# Fitting an antibody Fv to an actinomycete ester cyclase

The target is an ester cyclase from Actinomycetes: MTPSEVHARLVELWIAGRFEEGLRYIDPEVVDHRGGTSGDHHGIDAWRAKWDQKADVAVKIEQNVSEGEFSVNRYTSSGRGYAVTSMDMIRVRDGRVVEHWALMDVTARAAQLSPETAGTSS

The starting binder is an antibody Fv: VH: QVQLVQSGAEVKKPGASVKVSCKGSGYNFKYYPMHWVRQAPGQRLEWIGEIYPLFGETKYNQKFKGRVTLTVDISASTAYMELSSLRSEDTAVYYCARKLSARRESDGFIWGQGTLVTVSS VL: DVVMTQSPLSLPVTPGEPASISCRSSQSVLNSYGRTYLNWYLQKPGQSPQLLIYGVSNRASGVPDRFSGSGSGTDFTLKISRVEAEDVGVYYCMQRLQYPITFGQGTKVEIK

Here is the predicted structure of the unmutated complex.
Amino acid sequence: MTPSEVHARLVELWIAGRFEEGLRYIDPEVVDHRGGTSGDHHGIDAWRAKWDQKADVAVKIEQNVSEGEFSVNRYTSSGRGYAVTSMDMIRVRDGRVVEHWALMDVTARAAQLSPETAGTSS
Amino acid sequence: QVQLVQSGAEVKKPGASVKVSCKGSGYNFKYYPMHWVRQAPGQRLEWIGEIYPLFGETKYNQKFKGRVTLTVDISASTAYMELSSLRSEDTAVYYCARKLSARRESDGFIWGQGTLVTVSS
Amino acid sequence: DVVMTQSPLSLPVTPGEPASISCRSSQSVLNSYGRTYLNWYLQKPGQSPQLLIYGVSNRASGVPDRFSGSGSGTDFTLKISRVEAEDVGVYYCMQRLQYPITFGQGTKVEIK
Repeated sequence: MTPSEVHARLVELWIAGRFEEGLRYIDPEVVDHRGGTSGDHHGIDAWRAKWDQKADVAVKIEQNVSEGEFSVNRYTSSGRGYAVTSMDMIRVRDGRVVEHWALMDVTARAAQLSPETAGTSS
Repeated sequence: QVQLVQSGAEVKKPGASVKVSCKGSGYNFKYYPMHWVRQAPGQRLEWIGEIYPLFGETKYNQKFKGRVTLTVDISASTAYMELSSLRSEDTAVYYCARKLSARRESDGFIWGQGTLVTVSS
Repeated sequence: DVVMTQSPLSLPVTPGEPASISCRSSQSVLNSYGRTYLNWYLQKPGQSPQLLIYGVSNRASGVPDRFSGSGSGTDFTLKISRVEAEDVGVYYCMQRLQYPITFGQGTKVEIK
């Protein structure tokens, strides 16, 4: 599978809630650069736990770009009361993710979830 | 560190079966595919198949399909290779091998010590 | 199956001299995103194979600088710049892009 195909398959399994099947595409020693104050997380068990923590987040792929071992998706990520841009990049080796980077527009999310915004329903 | 320790040598008659074990230690056994390779005297190394313990998924070299069965016992961190309908040409050293993580040394194997299986009348 | 062909099959060498081993694959072992799945192993007498080179040219941890790999497409070479007594054994090339995984015939390196 190409990096883009692995990326698309992981998103498909994520959307379907088929998290254990997703581990097929994750290297046991994966490094996950979650950014911000979350930092780096190591190993497939940490990856699996992340998916449980974020089970409520819906994503829609807006674009995919790939080069060499890398694939990048741009998403609309949404939950209750927000919809923001997010992106991730994977590095794929041997058909599995060995490294992952993620970004989300947390400033926009915080603004959309503020008491003033949340209270207006507009 | 990572170790693969195999069961001892076996002597079998033609038509019998053999089951070789491979215990993995120093890593999380269920997340790493286990490969099996043999080397008959004076012959090249020959890949038999692999099993991914977490999913129980197997891939076999077509040469051995129908005679080889790969299984695991995750709780014992042990993989098994069973070869049936043995012939004299199955006399070989049988190795288990675990692939290194692609993140670090991307593409190599760590090998067990080997198990000699001798098939003779 | 991808056939791996090594040359020579026997290589007597004088200590301190260079050695070169050729490996040819019957088809490309380069995947669709730029990785070449070609490794070199050394099997010393009475031992299991040990990794020397992965991905054509990358030395495995603890492998001396005298070992180097090169090549592209279907033609690959392992070089030992100055052979030492501890380098004796059988050298194998291996591909794992295509199933089944296949090995070369081996090249026996020995001191003459």

Binder residues are marked HC for the heavy chain or LC for the light chain, and unmarked residues belong to the target. Numbering is sequential along each chain and follows no antibody scheme.

The site spans helices, loops and strands, and much of it is charged. CDR-H2 lies against the helical residues L23 and R24, while CDR-H1 covers P28, I44 and D45. CDR-H3 meets the acidic loop carrying D27 and E29, the strand residues V31, R93 and V98, and nearby D94. The light chain also reaches D94 and extends to P3, G68 and E69.

All structures and outcomes here come from prediction, and none has been measured. Each variant is built on the incumbent, the best design so far, and compared with it.

## 1. HC E57H

HC E57H is predicted to diminish binding sharply, so the starting design remains the incumbent. The glutamate, in CDR-H2, forms a salt bridge with R24. Histidine is mostly neutral at physiological pH and a poor partner for arginine. Losing the charge pair is a plausible cause, although the variant cannot be placed on the target reliably enough to read its contacts.

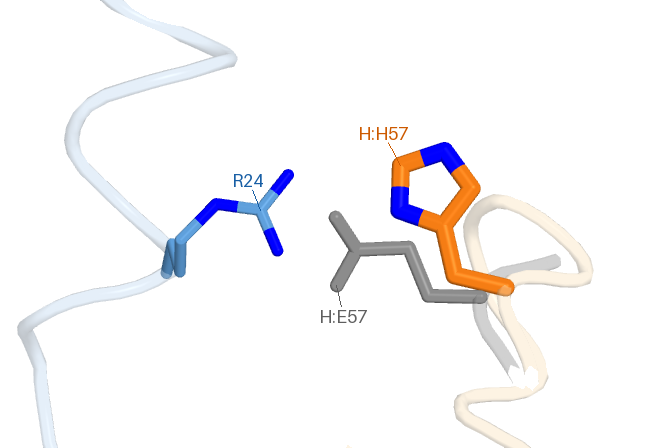
HC E57H laid onto the earlier pose beside R24, with the old side chain gray, the new one orange and the target residue blue. These views use one predicted model apiece and draw its polar contacts as dashes; only those that persist from model to model count as bonds in the text.

## 2. HC Y52M and HC R103Y

Combining HC Y52M with HC R103Y is strongly disfavored by the calculation, and neither change is kept. HC Y52, in CDR-H2, only grazes L23 and R96. HC R103, in CDR-H3, hydrogen-bonds to the backbone of E29 and lies across V31 and V98, a job suited to a long, flexible chain with a polar tip. The variant has no dependable pose, and the blame cannot be divided between the changes.

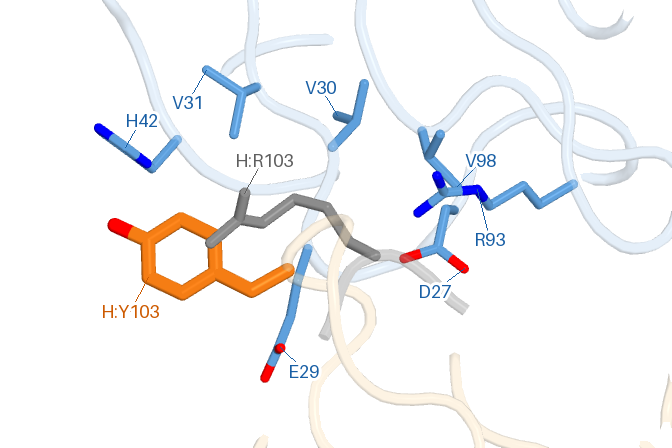
HC R103Y among target residues including E29, V31, R93 and V98.

## 3. HC G108E

With HC G108E the modelled interaction gets stronger, and this variant becomes the incumbent. Neither glycine nor glutamate at this CDR-H3 position keeps a lasting contact with the target, although elsewhere HC F55 now packs against E20. Replacing glycine may narrow the shapes available to the loop, but the local contacts do not explain the gain.

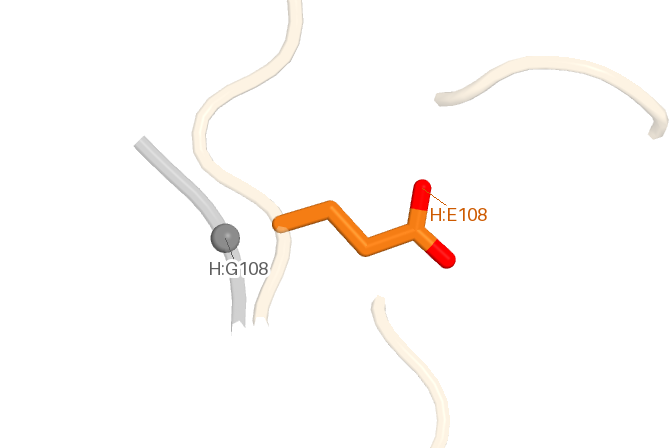
HC G108E, with no target residue near enough to draw.

## 4. HC F55L and LC I101L

The variant carrying HC F55L and LC I101L outperforms the incumbent in silico, and both changes go forward. In CDR-H2, the phenylalanine rests on E20, L23 and R24, whereas leucine keeps E20 and R24 and lets go of L23. Its neighbours adjust: HC L54 gains E20, and HC Y52 trades packing on R96 for R24.

A smaller hydrophobic side chain may let the loop settle better along the helix. LC position 101, in CDR-L3, has no persistent target contact in either form, but an indirect contribution cannot be excluded.

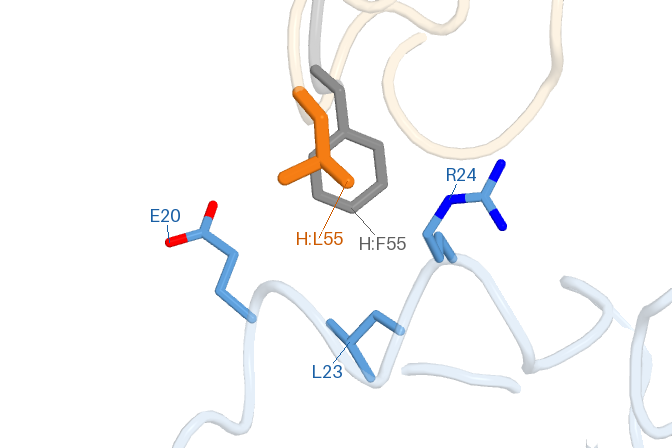
HC F55L beside target residues E20, L23 and R24.

## 5. HC L55T

The modelled interaction gets much weaker with HC L55T, so leucine stays. Where leucine packs against E20 and R24, threonine merely brushes E20. HC L54 also loses E20, while HC P33 picks up R96. Glutamate and arginine both have nonpolar stems, and threonine is probably too short and too polar to cover them as leucine or phenylalanine can.

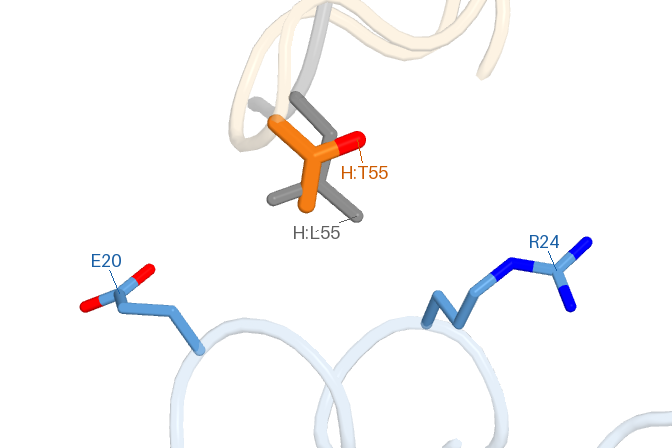
HC L55T beside target residues E20 and R24.

## 6. LC Y33I

LC Y33I leaves predicted binding essentially unchanged, and the incumbent keeps its tyrosine. The ring, in CDR-L1, sits against P3, G68 and E69. Isoleucine retains G68 and E69 but no longer reaches P3, which suggests that neither the aromatic ring nor the proline contact is essential here.

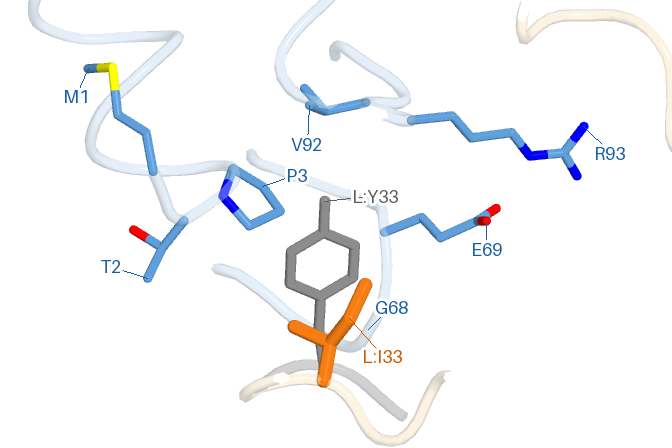
LC Y33I among target residues including P3, G68 and E69.

## 7. HC E105Y and LC R35K

Together, HC E105Y and LC R35K underperform by a wide margin in silico, and both are dropped. The CDR-H3 glutamate makes a glancing contact with R93, which tyrosine does not sustain. In CDR-L1, the arginine sits near the like charge of R93, whereas lysine packs on E69 and forms a salt bridge with it.

That exchange looks attractive locally, but HC R103 loses a salt bridge with E99 and HC L54 comes off E20. These losses may matter, as may removing an acid near R93, but neither change is tested alone.

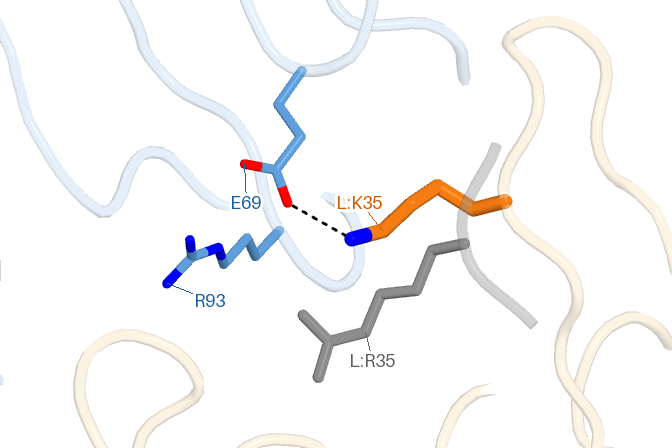
LC R35K beside target residues E69 and R93.

## 8. HC P33W

HC P33W is predicted to boost binding and is carried into the new incumbent. Proline at this CDR-H1 position just reaches R96, and tryptophan lightly touches both R24 and R96. Meanwhile HC Y52 regains its packing on R96. Since the indole's own contacts are slight, it may act by supporting that tyrosine, or the loop may benefit from losing proline's backbone restraint.

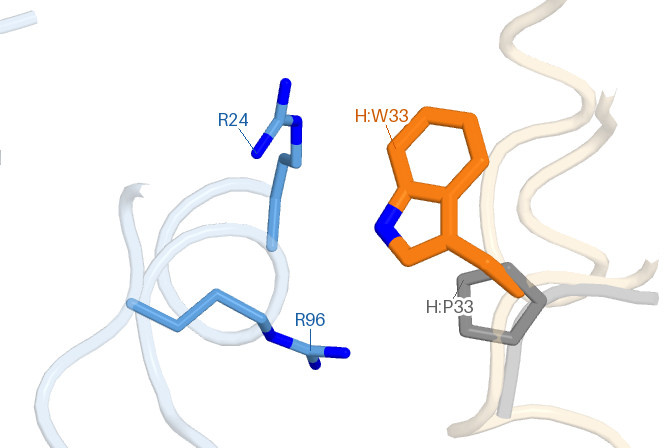
HC P33W beside target residues R24 and R96.

## 9. HC S101G and HC R104Y

The calculation disfavors the CDR-H3 pair HC S101G and HC R104Y, so the incumbent stands. Serine hydrogen-bonds to D27 and packs on E29, while glycine, with no side chain, hardly meets either. Tyrosine replaces the arginine's salt bridge to E29 with a hydrogen bond and packing, and HC Y32 gains a hydrogen bond to E29 as well. These neutral contacts apparently do not make up for the combined loss of the serine hydroxyl and the positive charge.

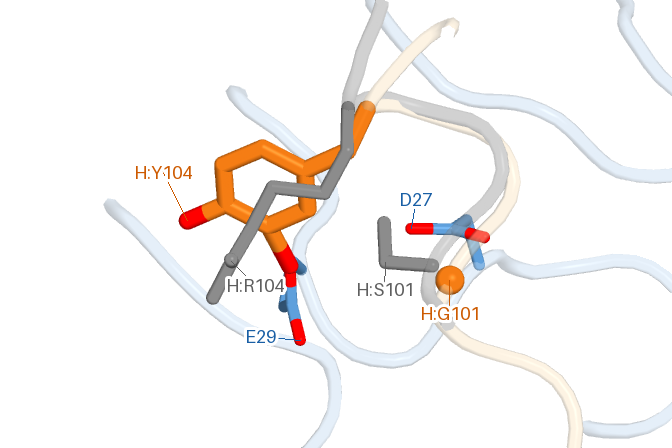
HC S101G and HC R104Y beside target residues D27 and E29.

## 10. HC S101H

On its own, HC S101H makes the modelled interaction far weaker and is discarded. Serine's contacts with D27 and E29 disappear, and histidine finds no stable replacement. Next door, HC A102 loses its backbone hydrogen bond to D27 and its packing on R93, while HC Y52 comes off R96. HC R103 does gain a backbone hydrogen bond to R93. The pattern suggests that the ring cannot fit where serine sits and displaces the loop.

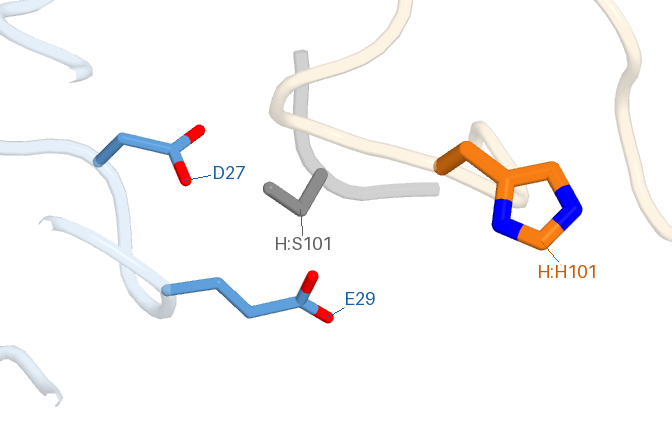
HC S101H beside target residues D27 and E29.

## 11. HC Y52A and HC S101F

HC Y52A with HC S101F is predicted to diminish binding greatly, and neither is retained. In the incumbent, HC Y52 is well engaged: it hydrogen-bonds to R96 and the L23 backbone, and packs on R24 and R96. Alanine removes both ring and hydroxyl, while phenylalanine puts nonpolar bulk where serine bonds to D27. Either could be damaging, and the variant's placement is too uncertain to show new contacts.

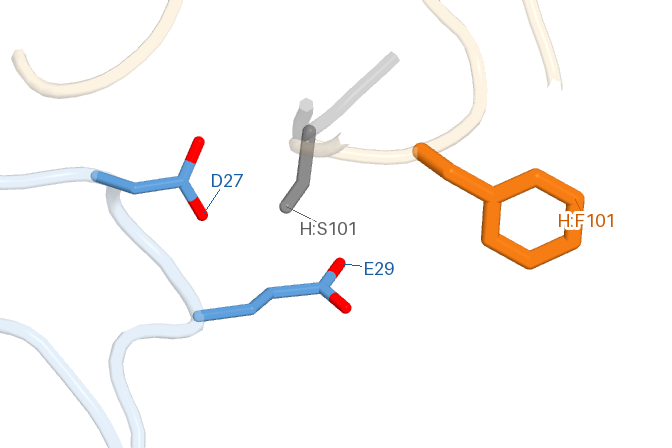
HC S101F laid onto the earlier pose, beside target residues D27 and E29.

## 12. HC S101G and HC R103Y

Pairing HC S101G with HC R103Y underperforms heavily in silico, leaving the incumbent in place. Glycine again gives up the hydrogen bond to D27 and only skims D27 and P28. Tyrosine preserves the arginine's packing on E29, V31 and V98 and adds a backbone hydrogen bond to R93, against which HC E105 now packs. The salt bridge to E99, however, is gone.

Variant 9 shares the glycine and suffers less, which suggests that tyrosine is harder to tolerate in place of HC R103 than of HC R104.

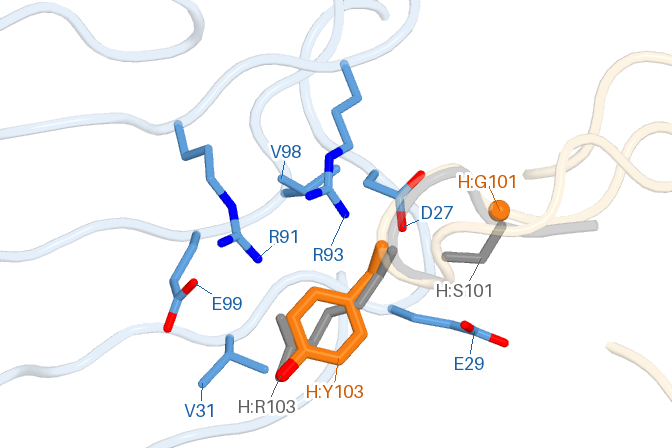
HC R103Y and HC S101G among target residues including D27, E29, V31, V98 and E99.

## 13. HC K99S and HC R104S

Changing both HC K99S and HC R104S is strongly disfavored by the calculation, and the variant is set aside. The lysine has only a marginal contact with D94 in the incumbent, while the arginine pairs with E29. Neither serine holds on to the target. The binder shifts, separating HC Y52 from R96 and breaking a salt bridge between LC R35 and E69. Positive charge on CDR-H3 probably helps position the Fv against these acids, though each residue's share is unresolved.

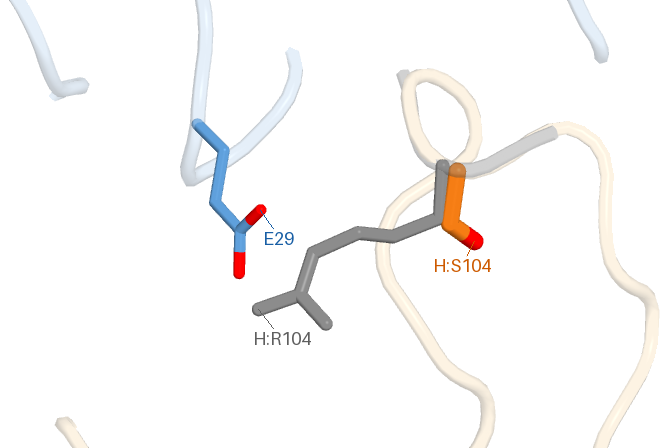
HC R104S beside target residue E29.

## 14. HC S101Y

With HC S101Y the modelled interaction gets much weaker, so serine is kept. Tyrosine loses the hydrogen bond to D27 and scarcely reaches E29. The Fv moves, costing the HC A102 backbone its bond to D27 and HC Y52 its hold on R96. A hydroxyl alone is evidently insufficient. As with histidine, the likely problem is a large side chain where the loop needs to approach closely.

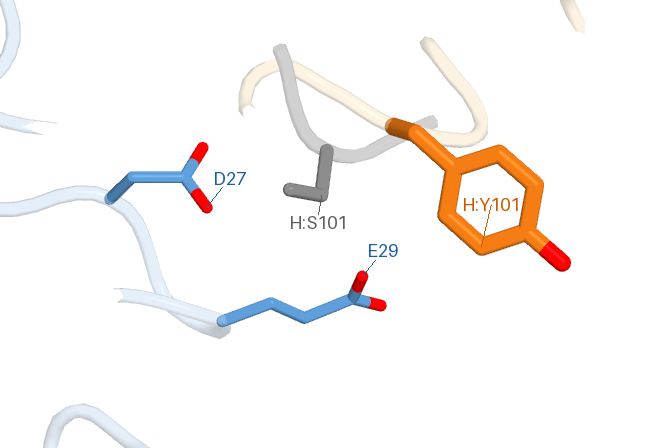
HC S101Y beside target residues D27 and E29.

## 15. HC A102L

HC A102L is predicted to diminish binding severely and is not adopted. This CDR-H3 alanine tucks against R93 and D94 while its backbone bonds to D27. Leucine instead packs on P28, G43 and D45, with the binder in a different pose altogether. The original arrangement probably has room for a methyl group and little more, so the new contacts are best read as a sign of displacement.

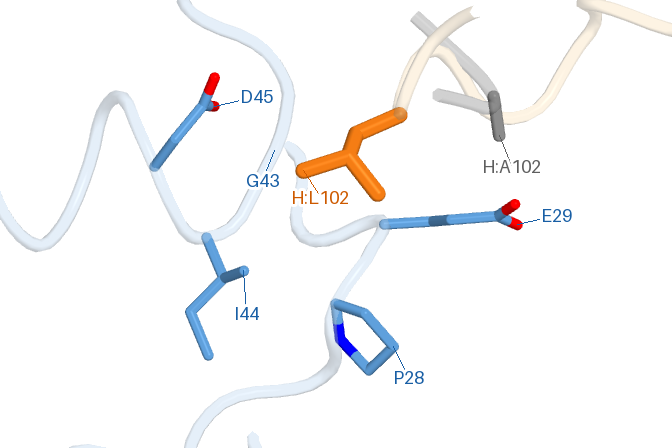
HC A102L with the old binder laid onto the new pose, near target residues including P28, G43 and D45.

## 16. HC R103L

The HC R103L variant greatly underperforms in silico, and arginine stays. Leucine still packs on E29 and V31, but it loses V98 and cannot form the salt bridge to E99. The hydrogen bonds from HC Y52 to R96 and from LC Y37 to D94 also go, as does HC L54's packing on E20. Taken with the tyrosine variants, this suggests that packing alone is inadequate and that the position needs arginine's reach and charge.

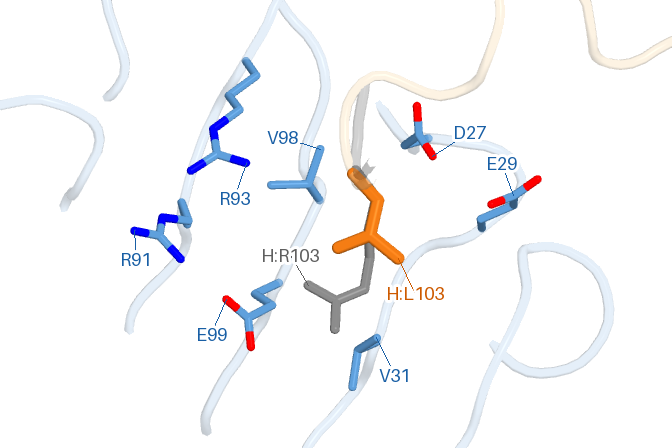
HC R103L among target residues including E29, V31, V98 and E99.

## The resulting design

The best design overall is variant 8: VH: QVQLVQSGAEVKKPGASVKVSCKGSGYNFKYYWMHWVRQAPGQRLEWIGEIYPLLGETKYNQKFKGRVTLTVDISASTAYMELSSLRSEDTAVYYCARKLSARRESDEFIWGQGTLVTVSS VL: DVVMTQSPLSLPVTPGEPASISCRSSQSVLNSYGRTYLNWYLQKPGQSPQLLIYGVSNRASGVPDRFSGSGSGTDFTLKISRVEAEDVGVYYCMQRLQYPLTFGQGTKVEIK

It carries HC P33W, HC F55L, HC G108E and LC I101L, and it far outperforms the starting Fv in silico, with a confidently predicted interface. Of the new side chains, only HC L55 packs firmly on the target, so much of the gain may be indirect.

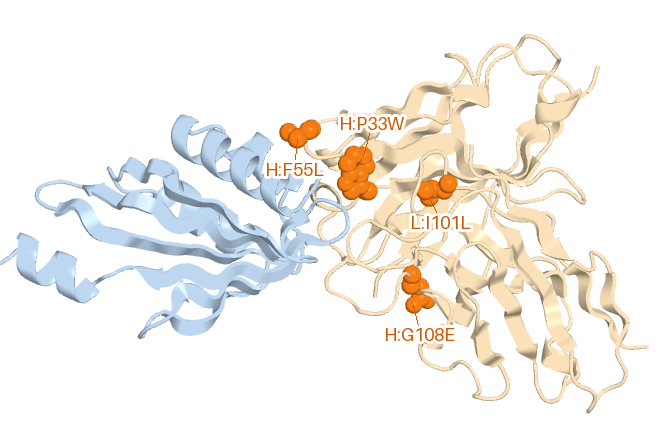
The whole final complex, with the target pale blue, the binder pale orange and the side chains that differ from the start as orange spheres.

## What this target wants from a binder

The predictions favor a CDR-H3 that combines small side chains with long basic ones. HC S101 offers a compact hydrogen-bond donor to D27, and HC A102 brings its backbone to the same acid while fitting against R93 and D94. HC R103 crosses V31 and V98 to pair with E99, and HC R104 pairs with E29. Around them, the model places salt bridges from HC E105 to R93, LC R35 to E69 and LC R96 to D94, though none of these is tested in isolation.

Along the helix, the calculation prefers a hydrophobic side chain of leucine's size at HC 55 and an acid at HC 57 facing R24. It also favors tryptophan at HC 33, with HC Y52 spanning L23, R24 and R96. Glutamate is preferred to glycine at HC 108 without a steady contact, while LC 33 accepts tyrosine or isoleucine.

On these predictions, the things to avoid are bulk at HC 101 or HC 102, a short polar residue at HC 55, and loss of the charges that complement R24, E29 and E99.